# Side-chain changes in a minibinder against an LprI-like domain

The target is the lysozyme inhibitor LprI-like N-terminal domain-containing protein from the Stutzerimonas stutzeri subgroup.

Target sequence: MPLRALLLLIVFFSISANAGEVSEIECEKVFSTLDVEQCIAVELDKVEASLNEAYQRLLKQLTQADTPQDNYTEYRKKLLIAQRAWIKFREADCDTQYEMHRSGSIRNSIYLSCKKQRAEQRINELNSYAPY

Starting binder sequence: MKTLKEVLMEFVEYWPMDNEKNLAKNIGEEVEEFKREEGAEPEEAEEAAEEAAEVFQEAFIEAAKKYGGDDLTDEELDKVRAAAAEKVVEKLES

This is the structural model for those sequences.
Amino acid sequence: MPLRALLLLIVFFSISANAGEVSEIECEKVFSTLDVEQCIAVELDKVEASLNEAYQRLLKQLTQADTPQDNYTEYRKKLLIAQRAWIKFREADCDTQYEMHRSGSIRNSIYLSCKKQRAEQRINELNSYAPY
Amino acid sequence: MKTLKEVLMEFVEYWPMDNEKNLAKNIGEEVEEFKREEGAEPEEAEEAAEEAAEVFQEAFIEAAKKYGGDDLTDEELDKVRAAAAEKVVEKLES
Repeated sequence: MPLRALLLLIVFFSISANAGEVSEIECEKVFSTLDVEQCIAVELDKVEASLNEAYQRLLKQLTQADTPQDNYTEYRKKLLIAQRAWIKFREADCDTQYEMHRSGSIRNSIYLSCKKQRAEQRINELNSYAPY
Repeated sequence: MKTLKEVLMEFVEYWPMDNEKNLAKNIGEEVEEFKREEGAEPEEAEEAAEEAAEVFQEAFIEAAKKYGGDDLTDEELDKVRAAAAEKVVEKLES
């Protein structure tokens, strides 16, 4: 059974070491600072994809013709403005945490974790916008 | 019914991230959906999606050279994205 097709899955060393399979390492099984950093980077990529999906889902719900009751054109513009502002906020916020850890060895892991945690929170916020 | 141009130009107008690699992938997905709604077979729609993503990325890189290639302002990014989306429309409709 080929593990290369394991879509969302764990890559174990023991069968094959393809780049794609290595990228699916589970964080709970890593022990070095470098391995933790790489694991967080992999998880961040997944969360970034989920963040984009959440934004696009909401935008699609707002992609309708305006009515006397709902100015969907304005809703889409406001959503875009909010999301661009949030991205700039996250970069500045996570850069601050990065700079504050001058001693180095966990600095990148802190940065990546900051971006991931902010994205996870933003996904929840975007999902809560769209009750209708 | 929206045309391919309307779909792609609106899509890039509302893209919030500054990562053109992810945008190119999403452009491909939009083209795939558009083609399937036109009745294209799955394989034909996938081929169009792959071509659209490649054309978009190449056109984005080329258009970005006009502004130095990196550190583009929001206005410059909007222009480059629009130009790249137009190239995709031209390629797929030719």

All structures and binding outcomes here are computational predictions, and none has been measured.

## Trial 1: Phe11→Tyr

Phe11, in the binder's first helix, rests against the target's Gln56. Making it tyrosine is predicted to leave the complex about as stable as before, so phenylalanine stays. The ring still meets Gln56, but the added hydroxyl has no evident partner, and binder Asn26 loses its hydrogen bond to target Asn52.

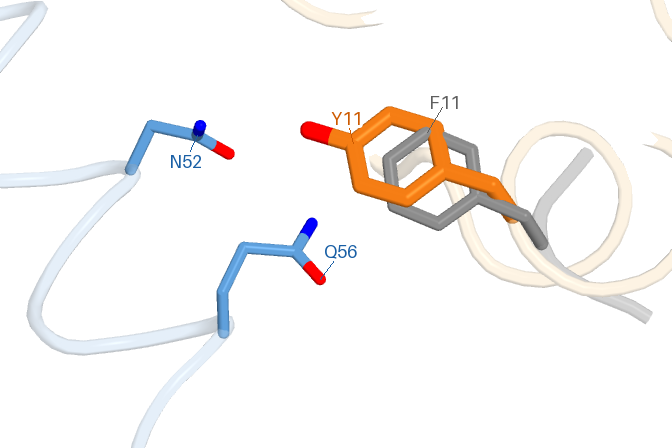
Phe11→Tyr beside target Asn52 and Gln56, with the old side chain gray, the new one orange and target residues blue. The close-ups each come from a single predicted structure, whose polar contacts are dashed; a bond that most other predictions lack is treated as absent in the text.

## Trial 2: Pro16→Ala

In the loop after that helix, binder Pro16 lies against target Tyr55 and Gln83. Alanine here is predicted to stabilize the complex, and this becomes the working design. It keeps both contacts while the binder shifts and its Met17 reaches target Asn52. Removing the proline ring may let the loop settle more comfortably, with a methyl group still supplying nonpolar contact.

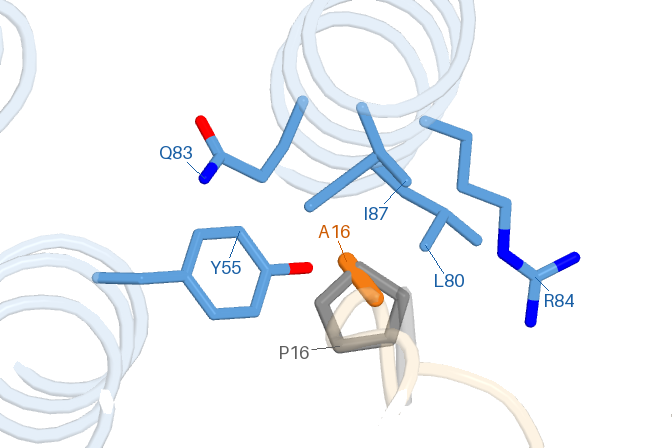
Pro16→Ala with target Tyr55, Gln83 and nearby residues.

## Trial 3: Lys79→Glu

Lys79, in the binder's fourth helix, has no lasting contact with the target. Reversing its charge makes little difference to predicted stability, and lysine is retained. The pose moves, but glutamate finds no partner either, which probably explains the indifference.

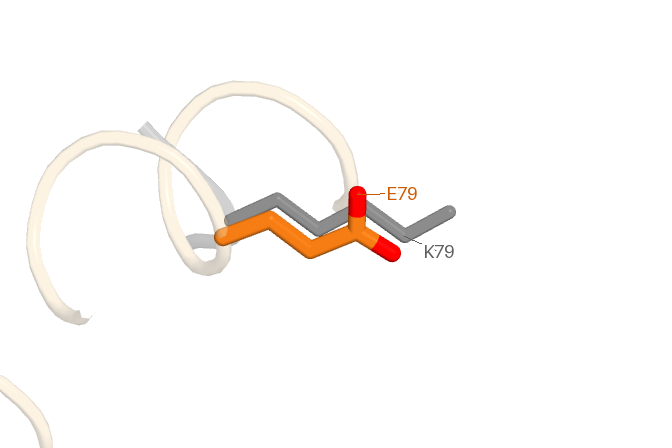
Lys79→Glu, with no target residue near enough to draw.

## Trial 4: Tyr14→Phe

Binder Tyr14, in the first helix, leans on target Leu59, Arg76 and Leu80 and has a backbone hydrogen bond with Tyr55. With phenylalanine, predicted stability is essentially unchanged, so the working design keeps tyrosine. These interactions all survive a shift in pose, suggesting that the hydroxyl contributes little.

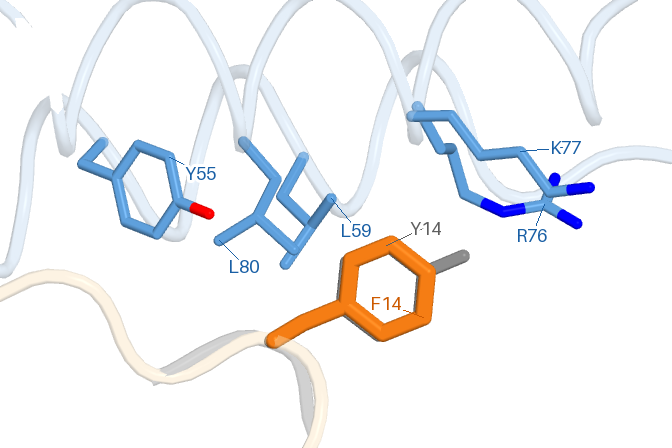
Tyr14→Phe among target Tyr55, Leu59, Arg76 and Leu80, with the old binder laid onto the new pose.

## Trial 5: Ala16→Leu

This change puts a branched side chain where the binder's Ala16 meets target Tyr55 and Gln83. It is predicted to destabilize the complex severely and is dropped. No reliable binding arrangement emerges, so there are no new contacts to interpret. Leucine may simply fit the space poorly.

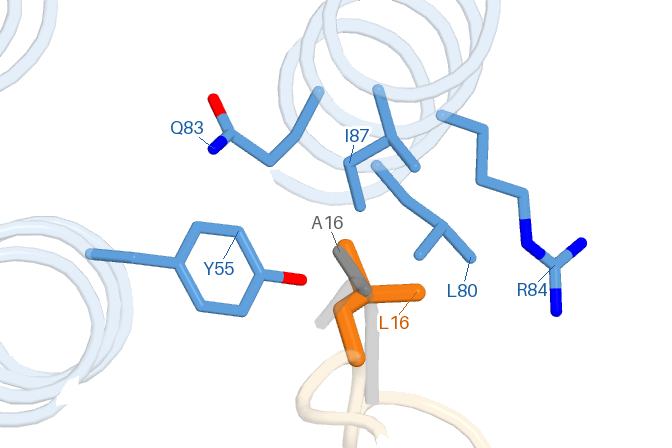
Ala16→Leu near target Tyr55, Leu80, Gln83, Arg84 and Ile87.

## Trial 6: Ala24→Leu

Ala24 sits in the binder's second helix without consistently touching the target. Leucine is predicted to stabilize the complex and joins Ala16 in the working design. It makes no steady contact itself, but binder Met17 now lies against target Tyr55 and Gln83, and binder Asn22 hydrogen-bonds to the backbone of target Glu48. The larger hydrophobic side chain may act within the binder, helping to position the loop and helix.

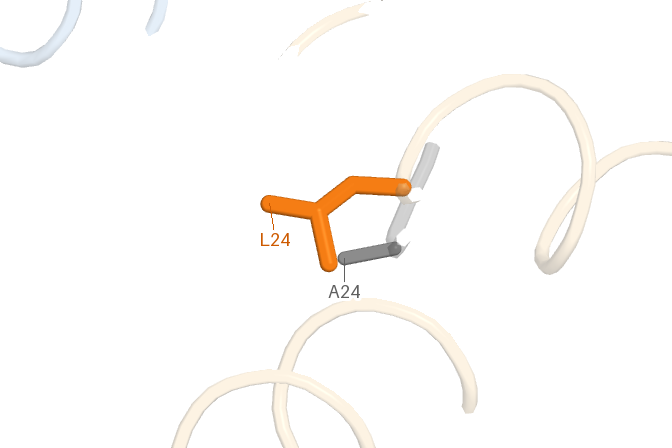
Ala24→Leu, with the old binder laid onto the new pose and no target residue close enough to show.

## Trial 7: Asn19→Ser

The binder's loop residue Asn19 only grazes target Glu48. Shortening it to serine is predicted to destabilize the complex, so asparagine remains. Serine has no persistent target contact, and binder Asn22 stops packing against target Asn52. Asparagine may help shape the turn into the second helix.

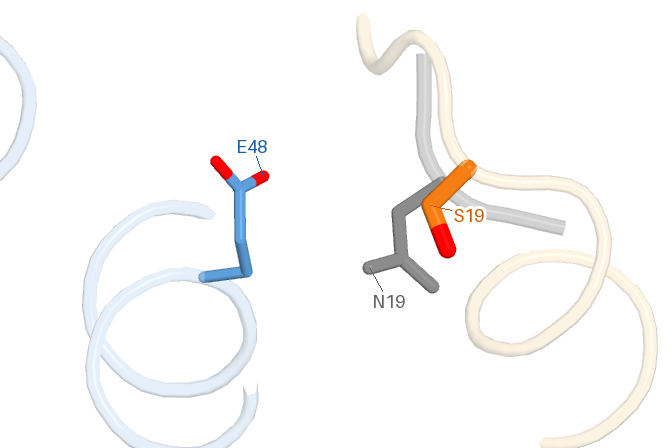
Asn19→Ser beside target Glu48.

## Trial 8: Asp18→Glu

Asp18, also in the binder's loop, touches target Ile87 and forms a salt bridge with Arg90, though it lies near the negative Glu48. The longer glutamate is predicted to make the complex less stable and is not adopted.

It keeps Ile87 and Arg90 and adds a salt bridge to target Lys115, but now approaches the like-charged Glu91. The pose shifts, and binder Asn22 loses its hydrogen bond to the Glu48 backbone. Aspartate's short reach seems to suit the loop better.

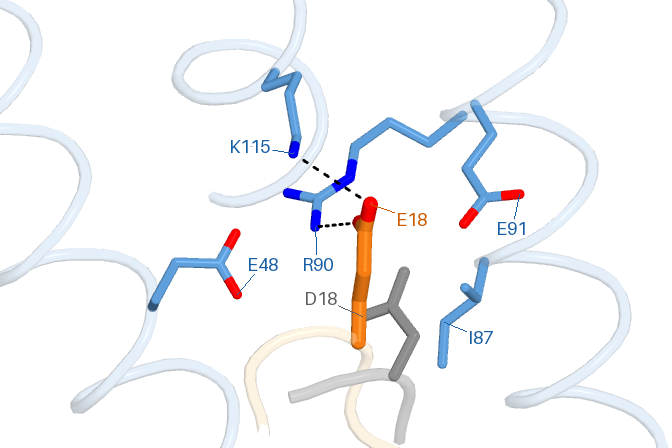
Asp18→Glu amid target Glu48, Ile87, Arg90, Glu91 and Lys115.

## Trial 9: Arg81→Ile

In the binder's fourth helix, Arg81 sits close to another positive charge, target Arg84. The prediction for isoleucine is a destabilized complex, and arginine stays. The like-charge pairing disappears, but isoleucine makes no steady contact, the binder moves, and its Met17 leaves target Tyr55 and Gln83. That lost packing may outweigh any relief from repulsion.

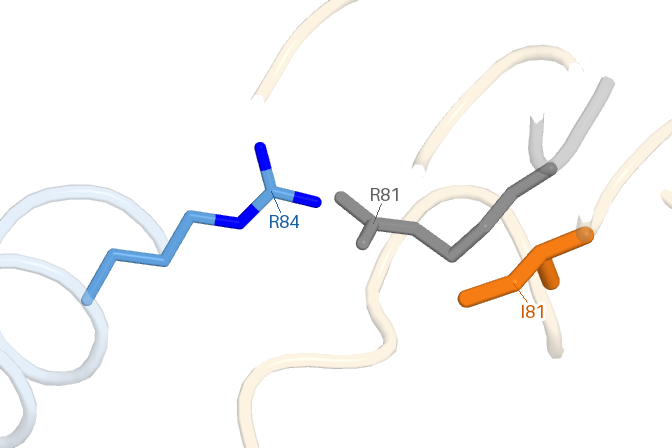
Arg81→Ile next to target Arg84.

## Trial 10: Phe11→Tyr

Tyrosine is tried again, now in a binder carrying Ala16 and Leu24, where Phe11 just brushes target Gln56. This time it is predicted to destabilize the complex, and it is set aside. Tyrosine packs against Gln56 and the pose changes, but the contacts do not explain the loss. The effect of this change apparently depends on the rest of the binder.

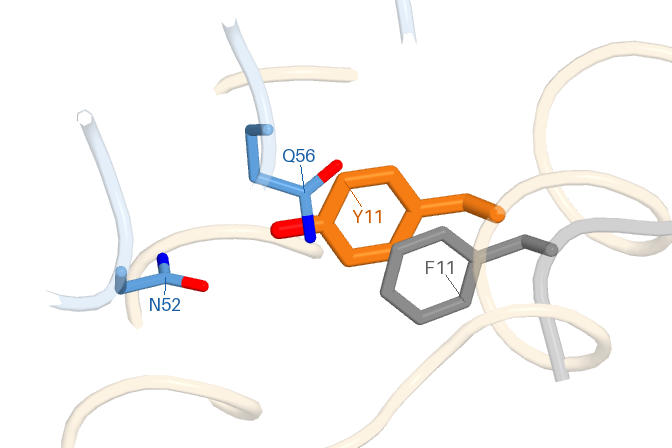
Phe11→Tyr near target Asn52 and Gln56.

## Trial 11: Asp78→Ala

From the fourth helix, binder Asp78 forms a salt bridge with target Arg84. Predicted stability holds roughly level with alanine, and the working design is left alone. Alanine loses the bridge and gains nothing in its place. The pair may be worth little, as is common for charges exposed to water.

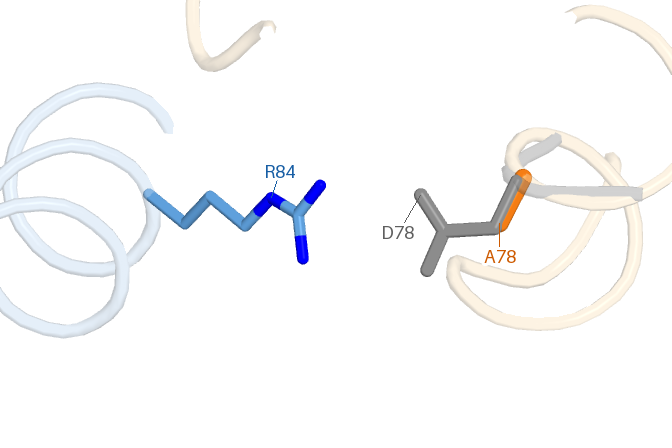
Asp78→Ala opposite target Arg84.

## Trial 12: Asp18→Trp

Here a large aromatic side chain replaces the binder aspartate that touches target Ile87 and pairs with Arg90 near Glu48. The complex is predicted to be destabilized, so Asp18 is kept.

Tryptophan retains the Ile87 contact but cannot form the salt bridge. In the shifted pose, binder Lys25 pairs with target Glu53, while Met17 leaves target Tyr55 and Gln83 and Asn22 loses its bond to target Glu48. As with glutamate, extra size probably displaces the neighbors.

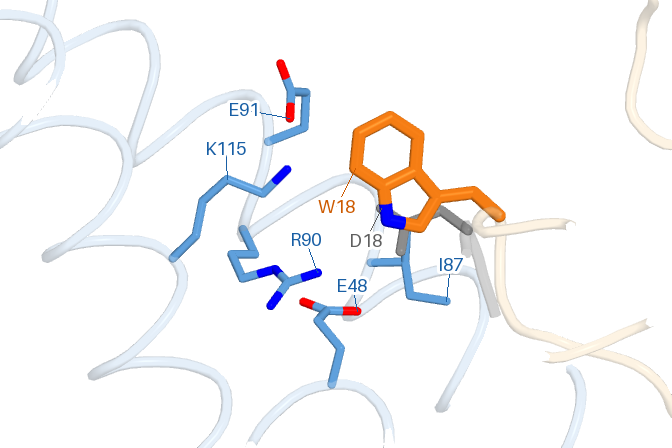
Asp18→Trp with target Glu48, Ile87, Arg90, Glu91 and Lys115.

## Trial 13: Gln57→Met

Gln57, in the binder's third helix, has no regular partner on the target. Methionine is predicted neither to stabilize nor to destabilize the complex appreciably, and glutamine remains. Although the pose shifts, the greasier side chain finds nothing lasting to pack against on the target.

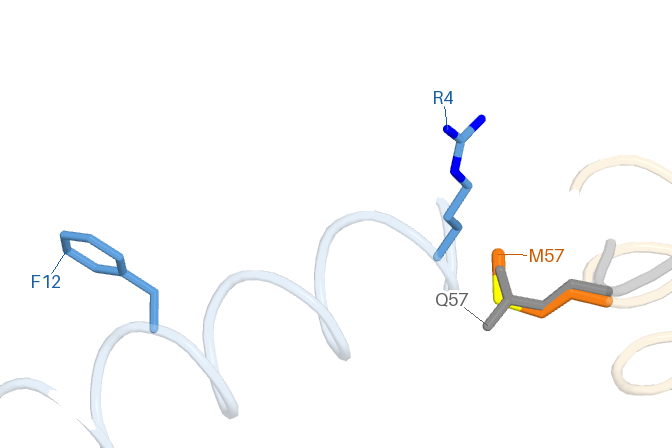
Gln57→Met with target Arg4 and Phe12.

## Trial 14: Trp15→Met

The binder's loop residue Trp15 lies against target Asn52 and shares a backbone hydrogen bond with Arg84. Methionine is predicted to destabilize the complex greatly and is discarded.

Both interactions vanish, leaving only glancing contact with target Leu80 and Arg84. The binder shifts so that its Tyr14 meets target Lys77, but its Met17 pulls away from target Leu51, Tyr55 and Gln83. The broad, rigid indole probably braces the loop in a way that a flexible chain cannot.

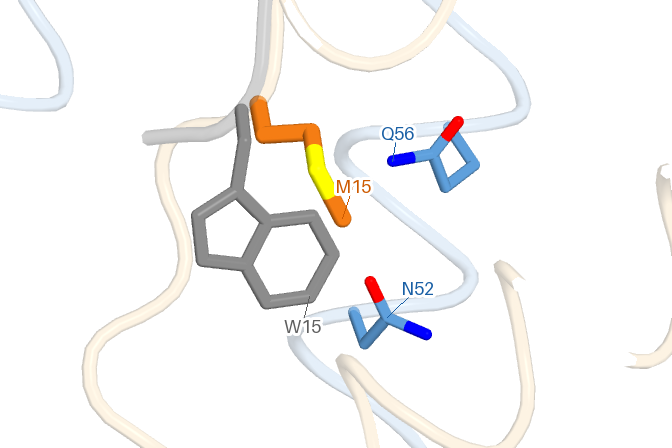
Trp15→Met near target Asn52 and Gln56.

## Trial 15: Ala16→Phe

An aromatic ring now replaces the binder's methyl group against target Tyr55 and Gln83. It is predicted to destabilize the complex, and alanine stays.

Phenylalanine keeps those contacts and extends to target Leu51 and Ile87. In the altered pose, binder Glu13 gains a backbone hydrogen bond with target Arg84, and binder Met17 and Asn19 engage target Glu48. However, Met17 gives up Tyr55 and Gln83. The ring seems to make room at its neighbor's expense.

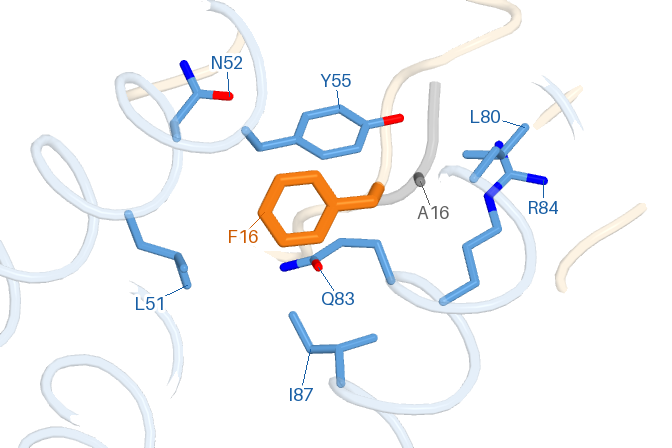
Ala16→Phe among target Leu51, Tyr55, Gln83 and Ile87.

## Trial 16: Ala16→Arg

The same binder alanine, facing target Tyr55 and Gln83, becomes arginine. A large predicted destabilization rules this out for the working design. As with leucine, no dependable pose is found. A long, charged side chain is probably hard to accommodate here, particularly with target Arg84 nearby.

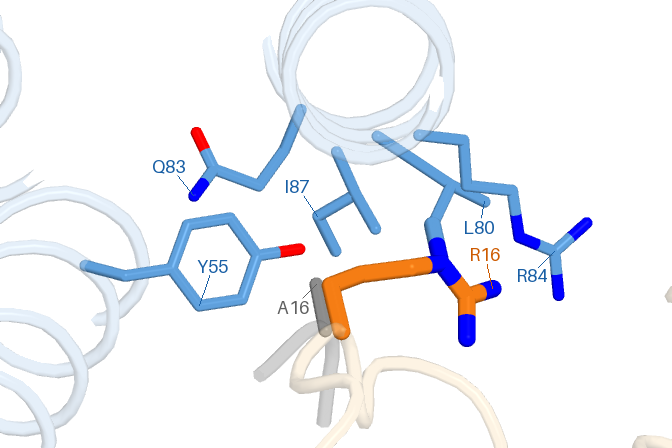
Ala16→Arg beside target Tyr55, Gln83 and Arg84.

## Trial 17: Ala16→Ser

Serine adds just a hydroxyl where binder Ala16 contacts target Tyr55 and Gln83. This is predicted to destabilize the complex, so alanine is retained. Serine touches both residues, but as the pose moves, binder Met17 loses them and Asp18 loses its salt bridge to target Arg90. Taken together, the variants suggest that this position needs to be both small and nonpolar.

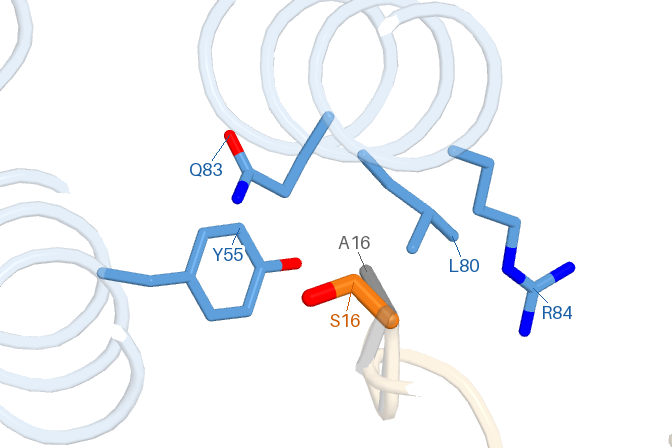
Ala16→Ser with target Tyr55, Leu80, Gln83 and Arg84.

## Trial 18: Val80→Ala

Val80, in the binder's fourth helix, makes no sustained contact with the target. Trimming it to alanine is predicted to stabilize the complex, and the change is carried forward. Alanine makes no steady contact either, so the interface offers no explanation. Its stronger preference for helices could help the binder's own fold.

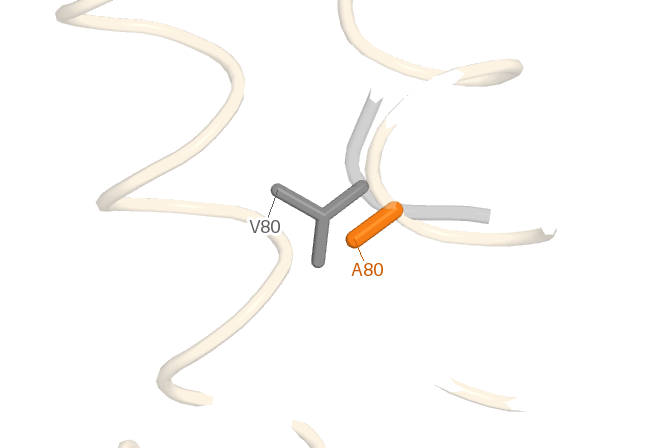
Val80→Ala, with no target residue within drawing range.

## The final design

The best design carries Pro16→Ala/Ala24→Leu/Val80→Ala. Its complex is predicted to be far more stable than the starting one, with a confidently modelled interface.

Final binder sequence: MKTLKEVLMEFVEYWAMDNEKNLLKNIGEEVEEFKREEGAEPEEAEEAAEEAAEVFQEAFIEAAKKYGGDDLTDEELDKARAAAAEKVVEKLES

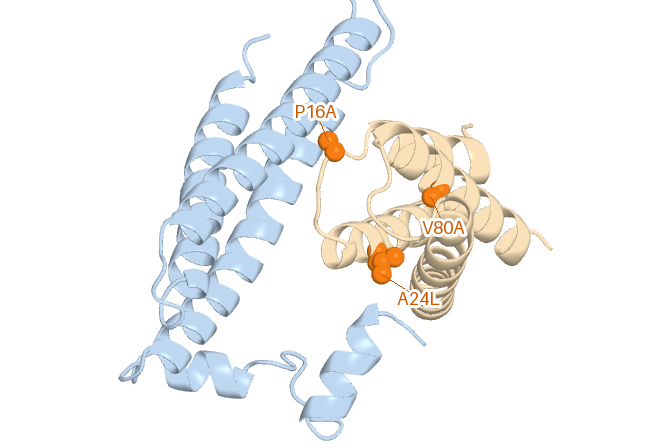
The whole final complex, with the target pale blue, the binder pale orange and side chains that differ from the start as orange spheres.

## What this target wants from a binder

The predictions favor a compact stretch, binder positions 14 to 18, fitted against the target's helices. Position 14 takes either tyrosine or phenylalanine against target Leu59, Arg76 and Leu80. Position 15 favors tryptophan beside target Asn52, and position 16 alanine against Tyr55 and Gln83. Position 18 favors a short acid that reaches target Arg90.

Binder Met17 covers target Leu51, Asn52, Tyr55 and Gln83. It was never varied, but loss of its Tyr55 and Gln83 contacts repeatedly accompanies predicted destabilization.

Around this center, binder Asn22 and Asn26 hydrogen-bond to target Glu48 and Asn52, respectively. Binder Lys21, Asp74 and Asp78 pair with target Asp45, Lys88 and Arg84, though the last bridge appears dispensable. Leucine at 24 and alanine at 80 are favored without steady target contact.

The predictions argue against bulk or polarity at 16, larger residues at 18, methionine at 15, serine at 19, isoleucine at 81 and, in the later background, tyrosine at 11. They favor preserving the loop's fit over adding a contact or removing a repulsion that disturbs it.